Interviewer: Our starting design is a 94-residue minibinder against an antibiotic biosynthesis monooxygenase from Bacteroidales, possibly one domain of it.

The target sequence is MVRLNVSLITETEENAKKLEEVATELVAFSLRDKGCIDYDLYRSKTNNDRFLIIETWNSEEDLKAHSESDHFKRLVPEMEKLSKMTLEKFNF

The starting design is SEEERELEEAFIDALDAVLLFALRGRKRAEVRAAREIFRVLHANEDNPDKAEAYKEIMEAIREGLGAGGVSEEFKELLEELLEAARAAYEYNRQ

A model of the two together, with the target as the first chain:
């Protein structure tokens, strides 16, 4: 299985609100992608600038197919404009 | 077949509407129902018996329809999803 922790840091509350909307749509479409075990959006209660997306995939192949999906290609670039994204990937 | 593809597309469209509505609205009961449907869908992702898979998905949708704390709008989306699932079930059991 593969785990991704995606950290997203926003500069303004306006960007945070837009990020929440875009990322919510990404969660909705990603949950039905083949091999998606879980996909969820979190906002830190103690650091209002910070969001986290935690993804669990059955395989690397499923994660790769997700990254090639229409919703990924449409929504992730918008998230990159709204935030500084960094990620950690774990195989388990 | 073309009919199978059209049924799957109708099901996916209805599923997307349910998930998006629930996750944007953030009502606890609606989010719980939508995520349970996803969990059952995922549990059946590799089920070679597609009719049985859709039957289990239909049961999860019906549980959502019976849940307390869900809006009429959410119920309407679930009913559309149930109809699409029923059509796919009937196609696959023949």
């Amino acid at each position: 299985m593969v785990r991704l922790n995606v950290s997203l840091i926003t500069e303004t509350e306006e960007n945070a609100k837009k990020l929440e909307e875009v990322a919510t749509e990404l969660v909705a479409f990603s949950l039905r992608d083949k091999g998606c075990i879980d996909y969820d959006l979190y906002r830190s209660k103690t650091n209002n600038d910070r969001f986290l997306i935690i993804e669990t995939w059955n395989s690397e192949e499923d994660l790769k197919a997700h990254s090639e999906s229409d919703h990924f290609k449409r929504l992730v670039p918008e998230m990159e404009k709204l935030s500084k994204m960094t990620l950690e990937k774990f195989n388990f | 077949s073309e009919e199978e593809r059209e049924l799957e597309e109708a099901f996916i469209d209805a599923l997307d509407a349910v998930l998006l509505f629930a996750l944007r609205g953030r009502k606890r009961a609606e989010v719980r129902a939508a995520r349970e449907i996803f969990r059952v869908l995922h549990a059946n992702e590799d089920n070679p018996d597609k009719a049985e898979a859709y039957k289990e998905i239909m049961e999860a949708i019906r549980e959502g329809l019976g849940a307390g704390g869900v809006s009429e709008e959410f119920k309407e989306l679930l009913e559309e999803l149930l109809e699409a699932a029923r059509a796919a079930y009937e196609y696959n059991r023949q």

How does it sit?

Designer: Every structure and outcome here is computed, not measured. The binder's first helix lies along a target helix, with I12, L15 and D16 around the target's R32, and L19, L20 and L23 around its A28. Binder R24 and R26 pair with target E25 and E20. From the second helix, R35 reaches the target's strand at D38 and D40, while F38, H42 and E45 meet the stretch from target L31 to I37.

Interviewer: What does I12P do?

Designer: It is predicted to weaken binding. Isoleucine rests against the target's R32, whereas proline hardly reaches it, and binder L19 and L23 lose contacts too. Proline probably disturbs the first helix.

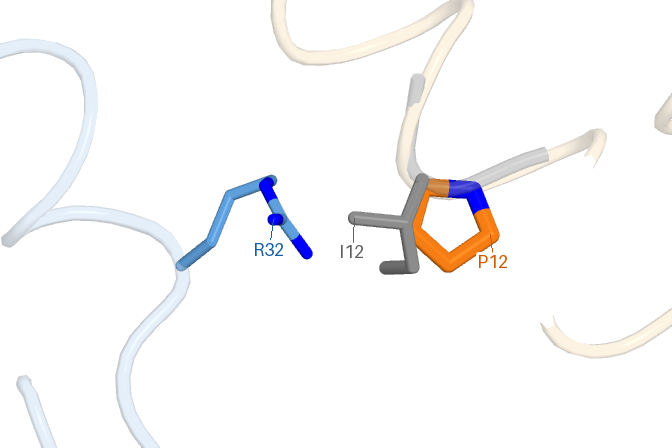
I12P beside target R32, with the old side chain gray, the new one orange and the target blue. These views use one predicted model apiece and draw its polar contacts as dashes; only those that persist from model to model count as bonds in the text.

Interviewer: What about F21D with K55R?

Designer: The pair is predicted to be neutral. Neither position, in the first and third helices respectively, keeps in contact with the target before or after.

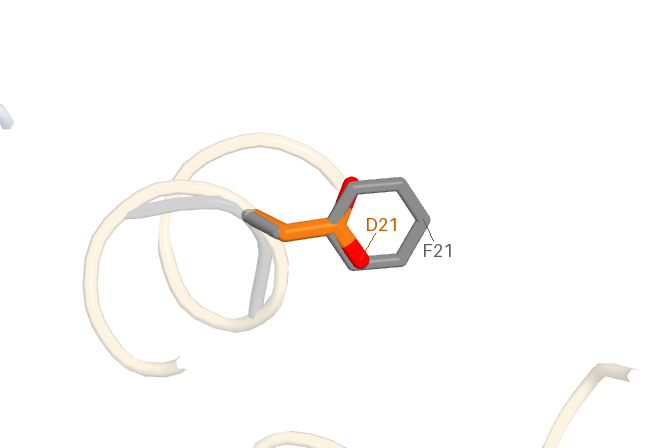
F21D, with no target residue close enough to draw.

Interviewer: And F21D with E36A?

Designer: This design is predicted to bind more tightly and becomes the running best. Neither position holds a target contact, so contacts don't explain the gain. Alanine may favor the second helix, but neither mutation appears alone, so the credit stays shared.

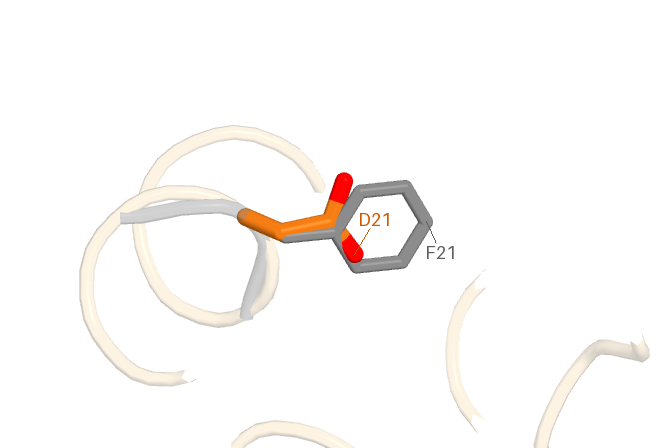
F21D, with no target residue in range.

Interviewer: How does L20E with L23Y fare on that background?

Designer: It is predicted to bind far more weakly, with no reliable placement on the target. The leucines cover target E25, V27 and A28. Glutamate beside E25 could be repelled, and tyrosine could be too bulky, but I can't separate their effects.

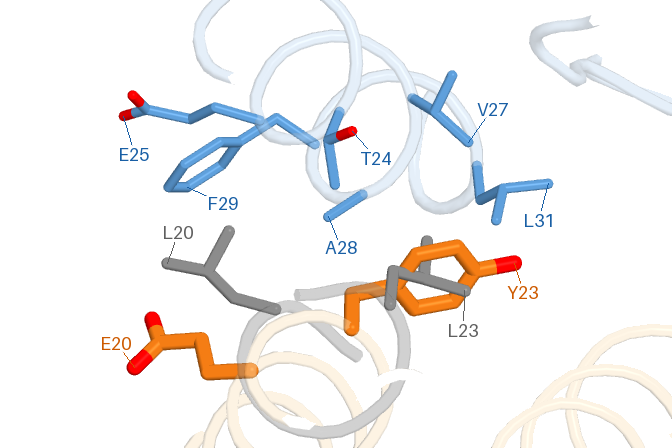
L20E and L23Y with target T24, E25, V27, A28, F29 and L31.

Interviewer: What happens with L41Y?

Designer: The mutation is predicted to be deleterious. In the second helix, leucine only grazes the target's R32, and tyrosine lies against it. However, binder R35 loses its links to target D38 and Y39, and L23 leaves target V27. The ring seems to gain local contact at a cost elsewhere.

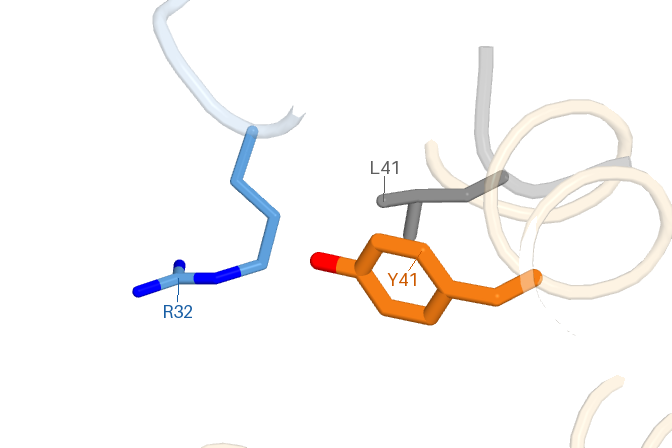
L41Y beside target R32.

Interviewer: And L23V?

Designer: Binding is predicted to weaken. Leucine covers the target's V27 and A28, while valine meets T24 instead. It is probably too short to fill the same patch, and it suits a helix less well.

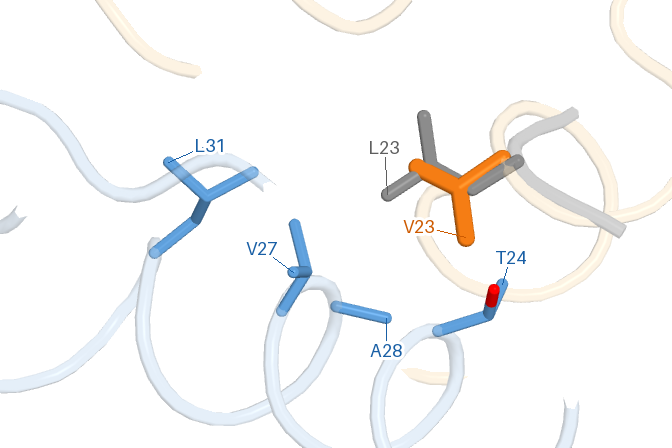
L23V with target T24, V27, A28 and L31.

Interviewer: What comes of R5K with E80P?

Designer: Together they are predicted to weaken binding. Neither position has a lasting target contact, before or after. Proline may destabilize the fourth helix, though this pair doesn't isolate it.

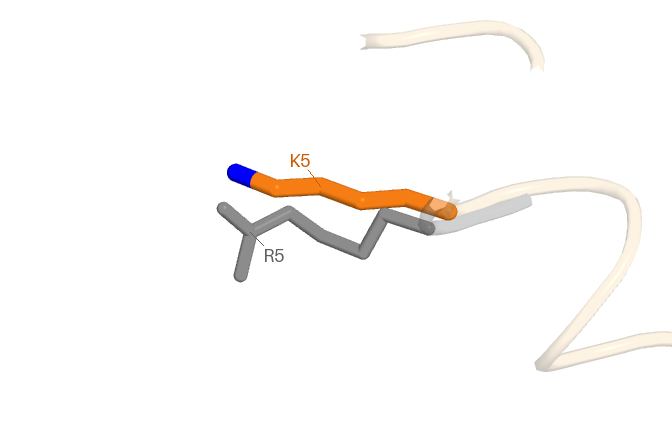
R5K, with no target residue near enough to show.

Interviewer: How about R35N?

Designer: It is predicted to be strongly deleterious. Arginine forms salt bridges with the target's D38 and D40 and a hydrogen bond to the Y39 backbone. Asparagine, short and uncharged, holds none of these, and binder L19 also leaves target A28.

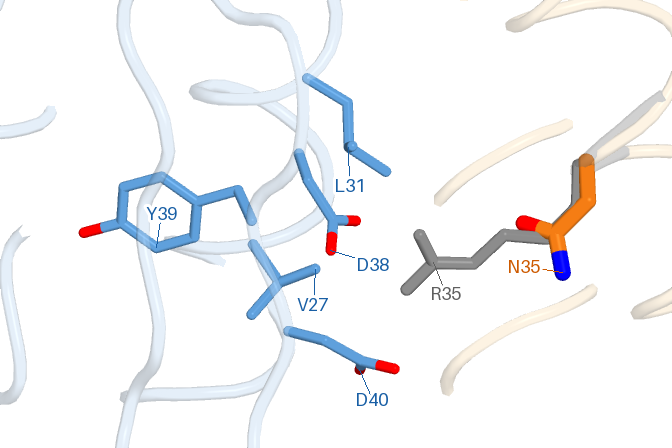
R35N with target V27, L31, D38, Y39 and D40.

Interviewer: What does L20P give?

Designer: A design predicted to bind much more weakly, without a trustworthy pose. Leucine's contact with target E25 and A28 probably matters, and proline also lacks the backbone NH that the helix needs.

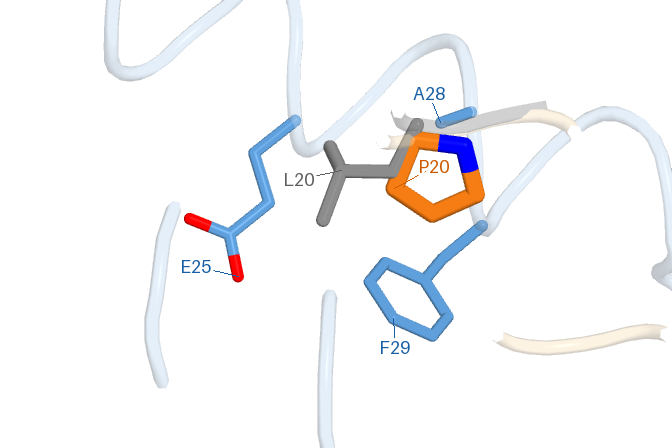
L20P with target E25, A28 and F29.

Interviewer: And D13E?

Designer: The prediction is neutral. This first-helix position keeps its charge, and neither side chain settles against the target.

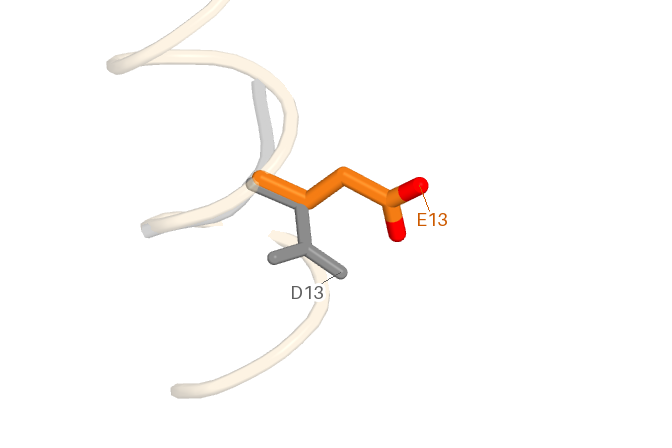
D13E, with no target residue close enough to draw.

Interviewer: What about D16S?

Designer: It is predicted to leave binding about the same, so the running best stands. Aspartate touches the target's F29 and forms a salt bridge with R32. Serine keeps the F29 contact and hydrogen-bonds to R32, while binder L19 picks up target L31. The charge itself appears dispensable.

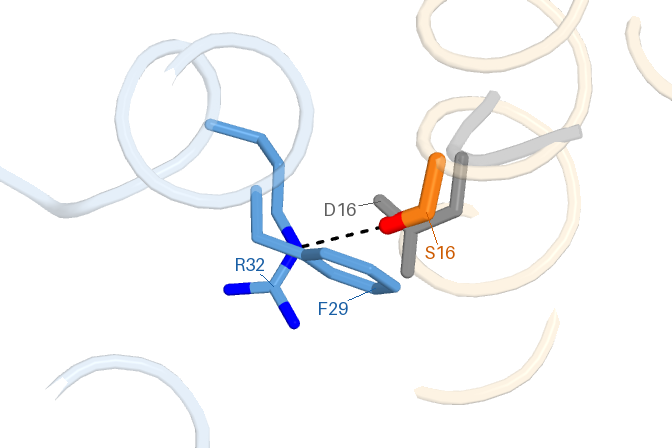
D16S with target F29 and R32.

Interviewer: How does R35L compare?

Designer: It is predicted to weaken binding greatly. Leucine gives up arginine's links to the target strand and merely brushes L31. The binder shifts, and its E45 loses a hydrogen bond to the target's G35 backbone. With the asparagine result, this suggests the acidic patch needs a long, positive side chain.

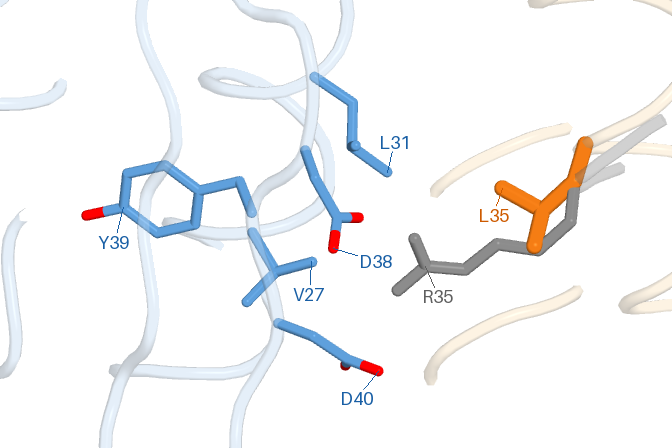
R35L with target V27, L31, D38, Y39 and D40.

Interviewer: What about R26K?

Designer: That design is predicted to bind more weakly. From the loop after the first helix, arginine lies against the target's E20, pairs with its charge and hydrogen-bonds to T24. Lysine keeps only the salt bridge, so arginine's broad, flat head apparently supplies more than charge.

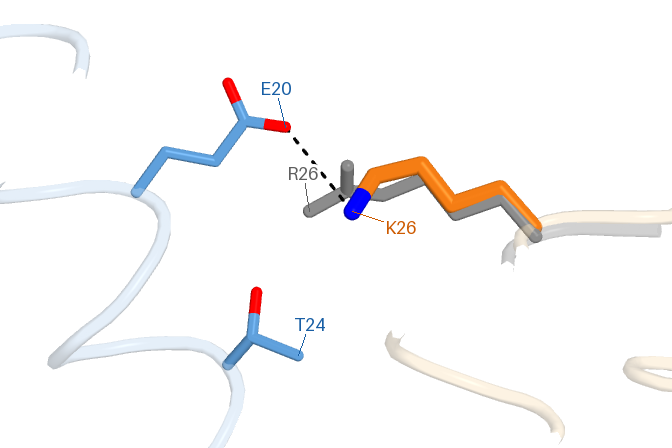
R26K with target E20 and T24.

Interviewer: And R24M?

Designer: It is predicted to be deleterious. Methionine trades the salt bridge to the target's E25 for packing against T24 and E25, and binder L19 loses target A28. A nonpolar chain seems a poor substitute at this acidic edge.

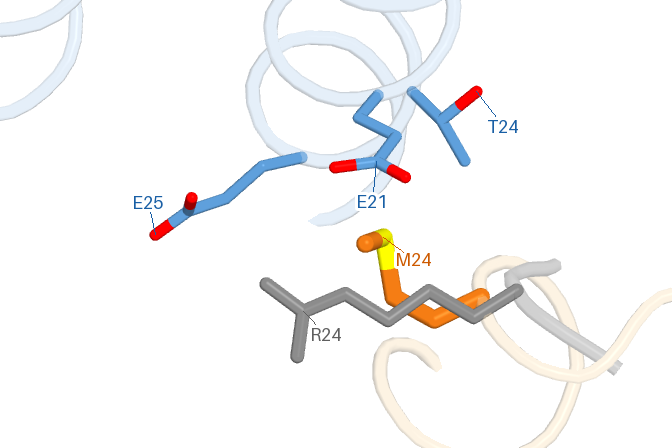
R24M with target E21, T24 and E25.

Interviewer: What happens with I12M and L15D?

Designer: Binding is predicted to be far weaker. Methionine still rests on the target's R32, and aspartate replaces leucine's packing there with a salt bridge. Meanwhile binder D16 stops packing against R32, and R35 loses target D38 and Y39. The stem of R32 may prefer nonpolar cover, though either mutation could be responsible.

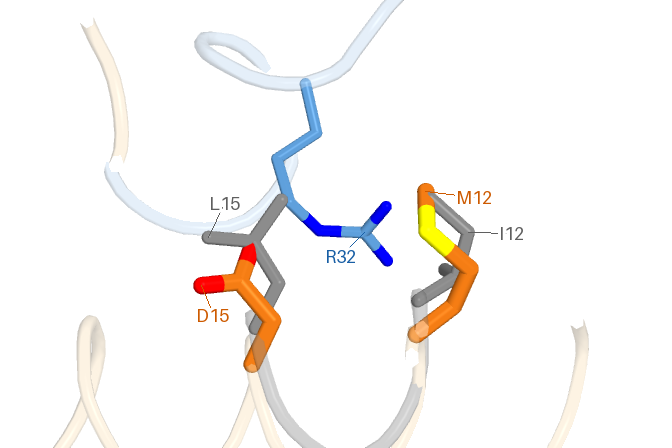
I12M and L15D beside target R32.

Interviewer: What does F38I do?

Designer: It is predicted to strengthen binding greatly, and this design becomes the running best. Phenylalanine touches the target's L31 and I37, whereas isoleucine touches L31 and R32. Binder L19 and H42 now reach R32 too, and H42 gains a hydrogen bond to the L31 backbone. The smaller side chain probably lets the helices settle around R32. That apparently outweighs losing D16's packing on R32, H42's on I37, and R35's hydrogen bond to Y39.

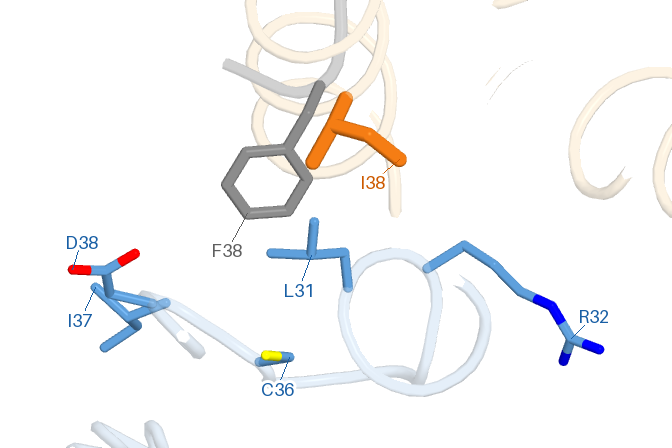
F38I with target L31, R32, C36, I37 and D38.

Interviewer: And E9K?

Designer: It is predicted to be neutral, and is not kept. The charge reverses early in the first helix, where neither residue steadily engages the target.

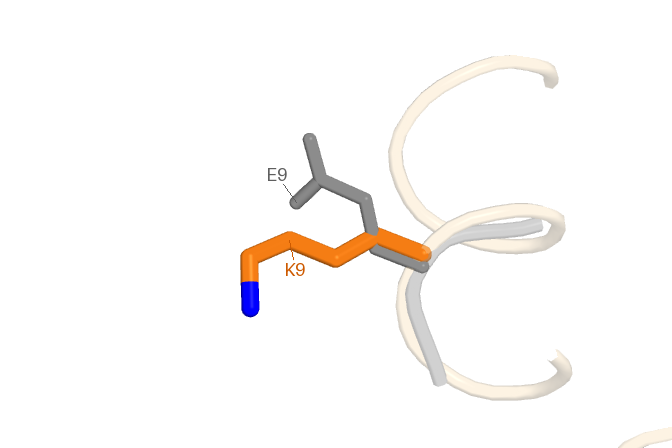
E9K, with no target residue in range.

Interviewer: Which design is best overall?

Designer: The one carrying F21D, E36A and F38I. It has a confidently modelled interface and is predicted to bind far more tightly than the start.

Its sequence is SEEERELEEAFIDALDAVLLDALRGRKRAEVRAARAIIRVLHANEDNPDKAEAYKEIMEAIREGLGAGGVSEEFKELLEELLEAARAAYEYNRQ

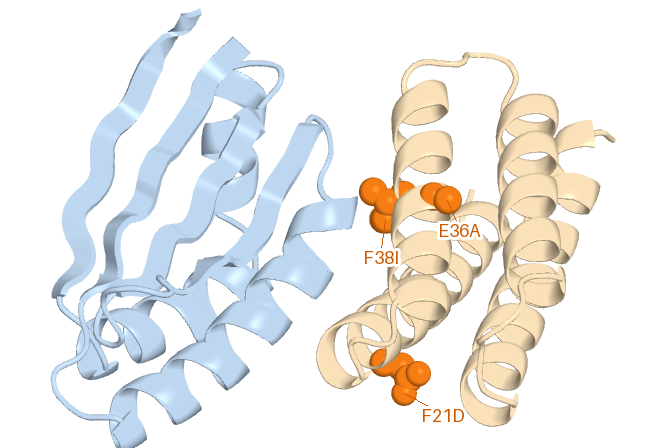
The final complex, with the target pale blue, the binder pale orange and the side chains that differ from the start as orange spheres.

Interviewer: So what does this target want from a binder?

Designer: The predictions favor nonpolar cover along the target helix from V27 to R32. Binder L19, L20 and L23 surround A28, while I12, L15, L19, I38 and L41 gather around R32. Fit seems to matter more than bulk: isoleucine is preferred to phenylalanine at 38, and leucine to tyrosine at 41 and to valine at 23.

Around that patch, they favor arginines facing the target's acids: R35 for D38 and D40, R26 for E20, and R24 for E25. Binder H42, E45 and D46 add polar contacts around the target's K34 to C36 loop, though no mutation tests them. Position 16 accepts serine as well as aspartate, and positions 9 and 13 tolerate the swaps tried.

The predictions argue against prolines within the helices, acids in place of the interface leucines, and above all a short or nonpolar replacement for R35.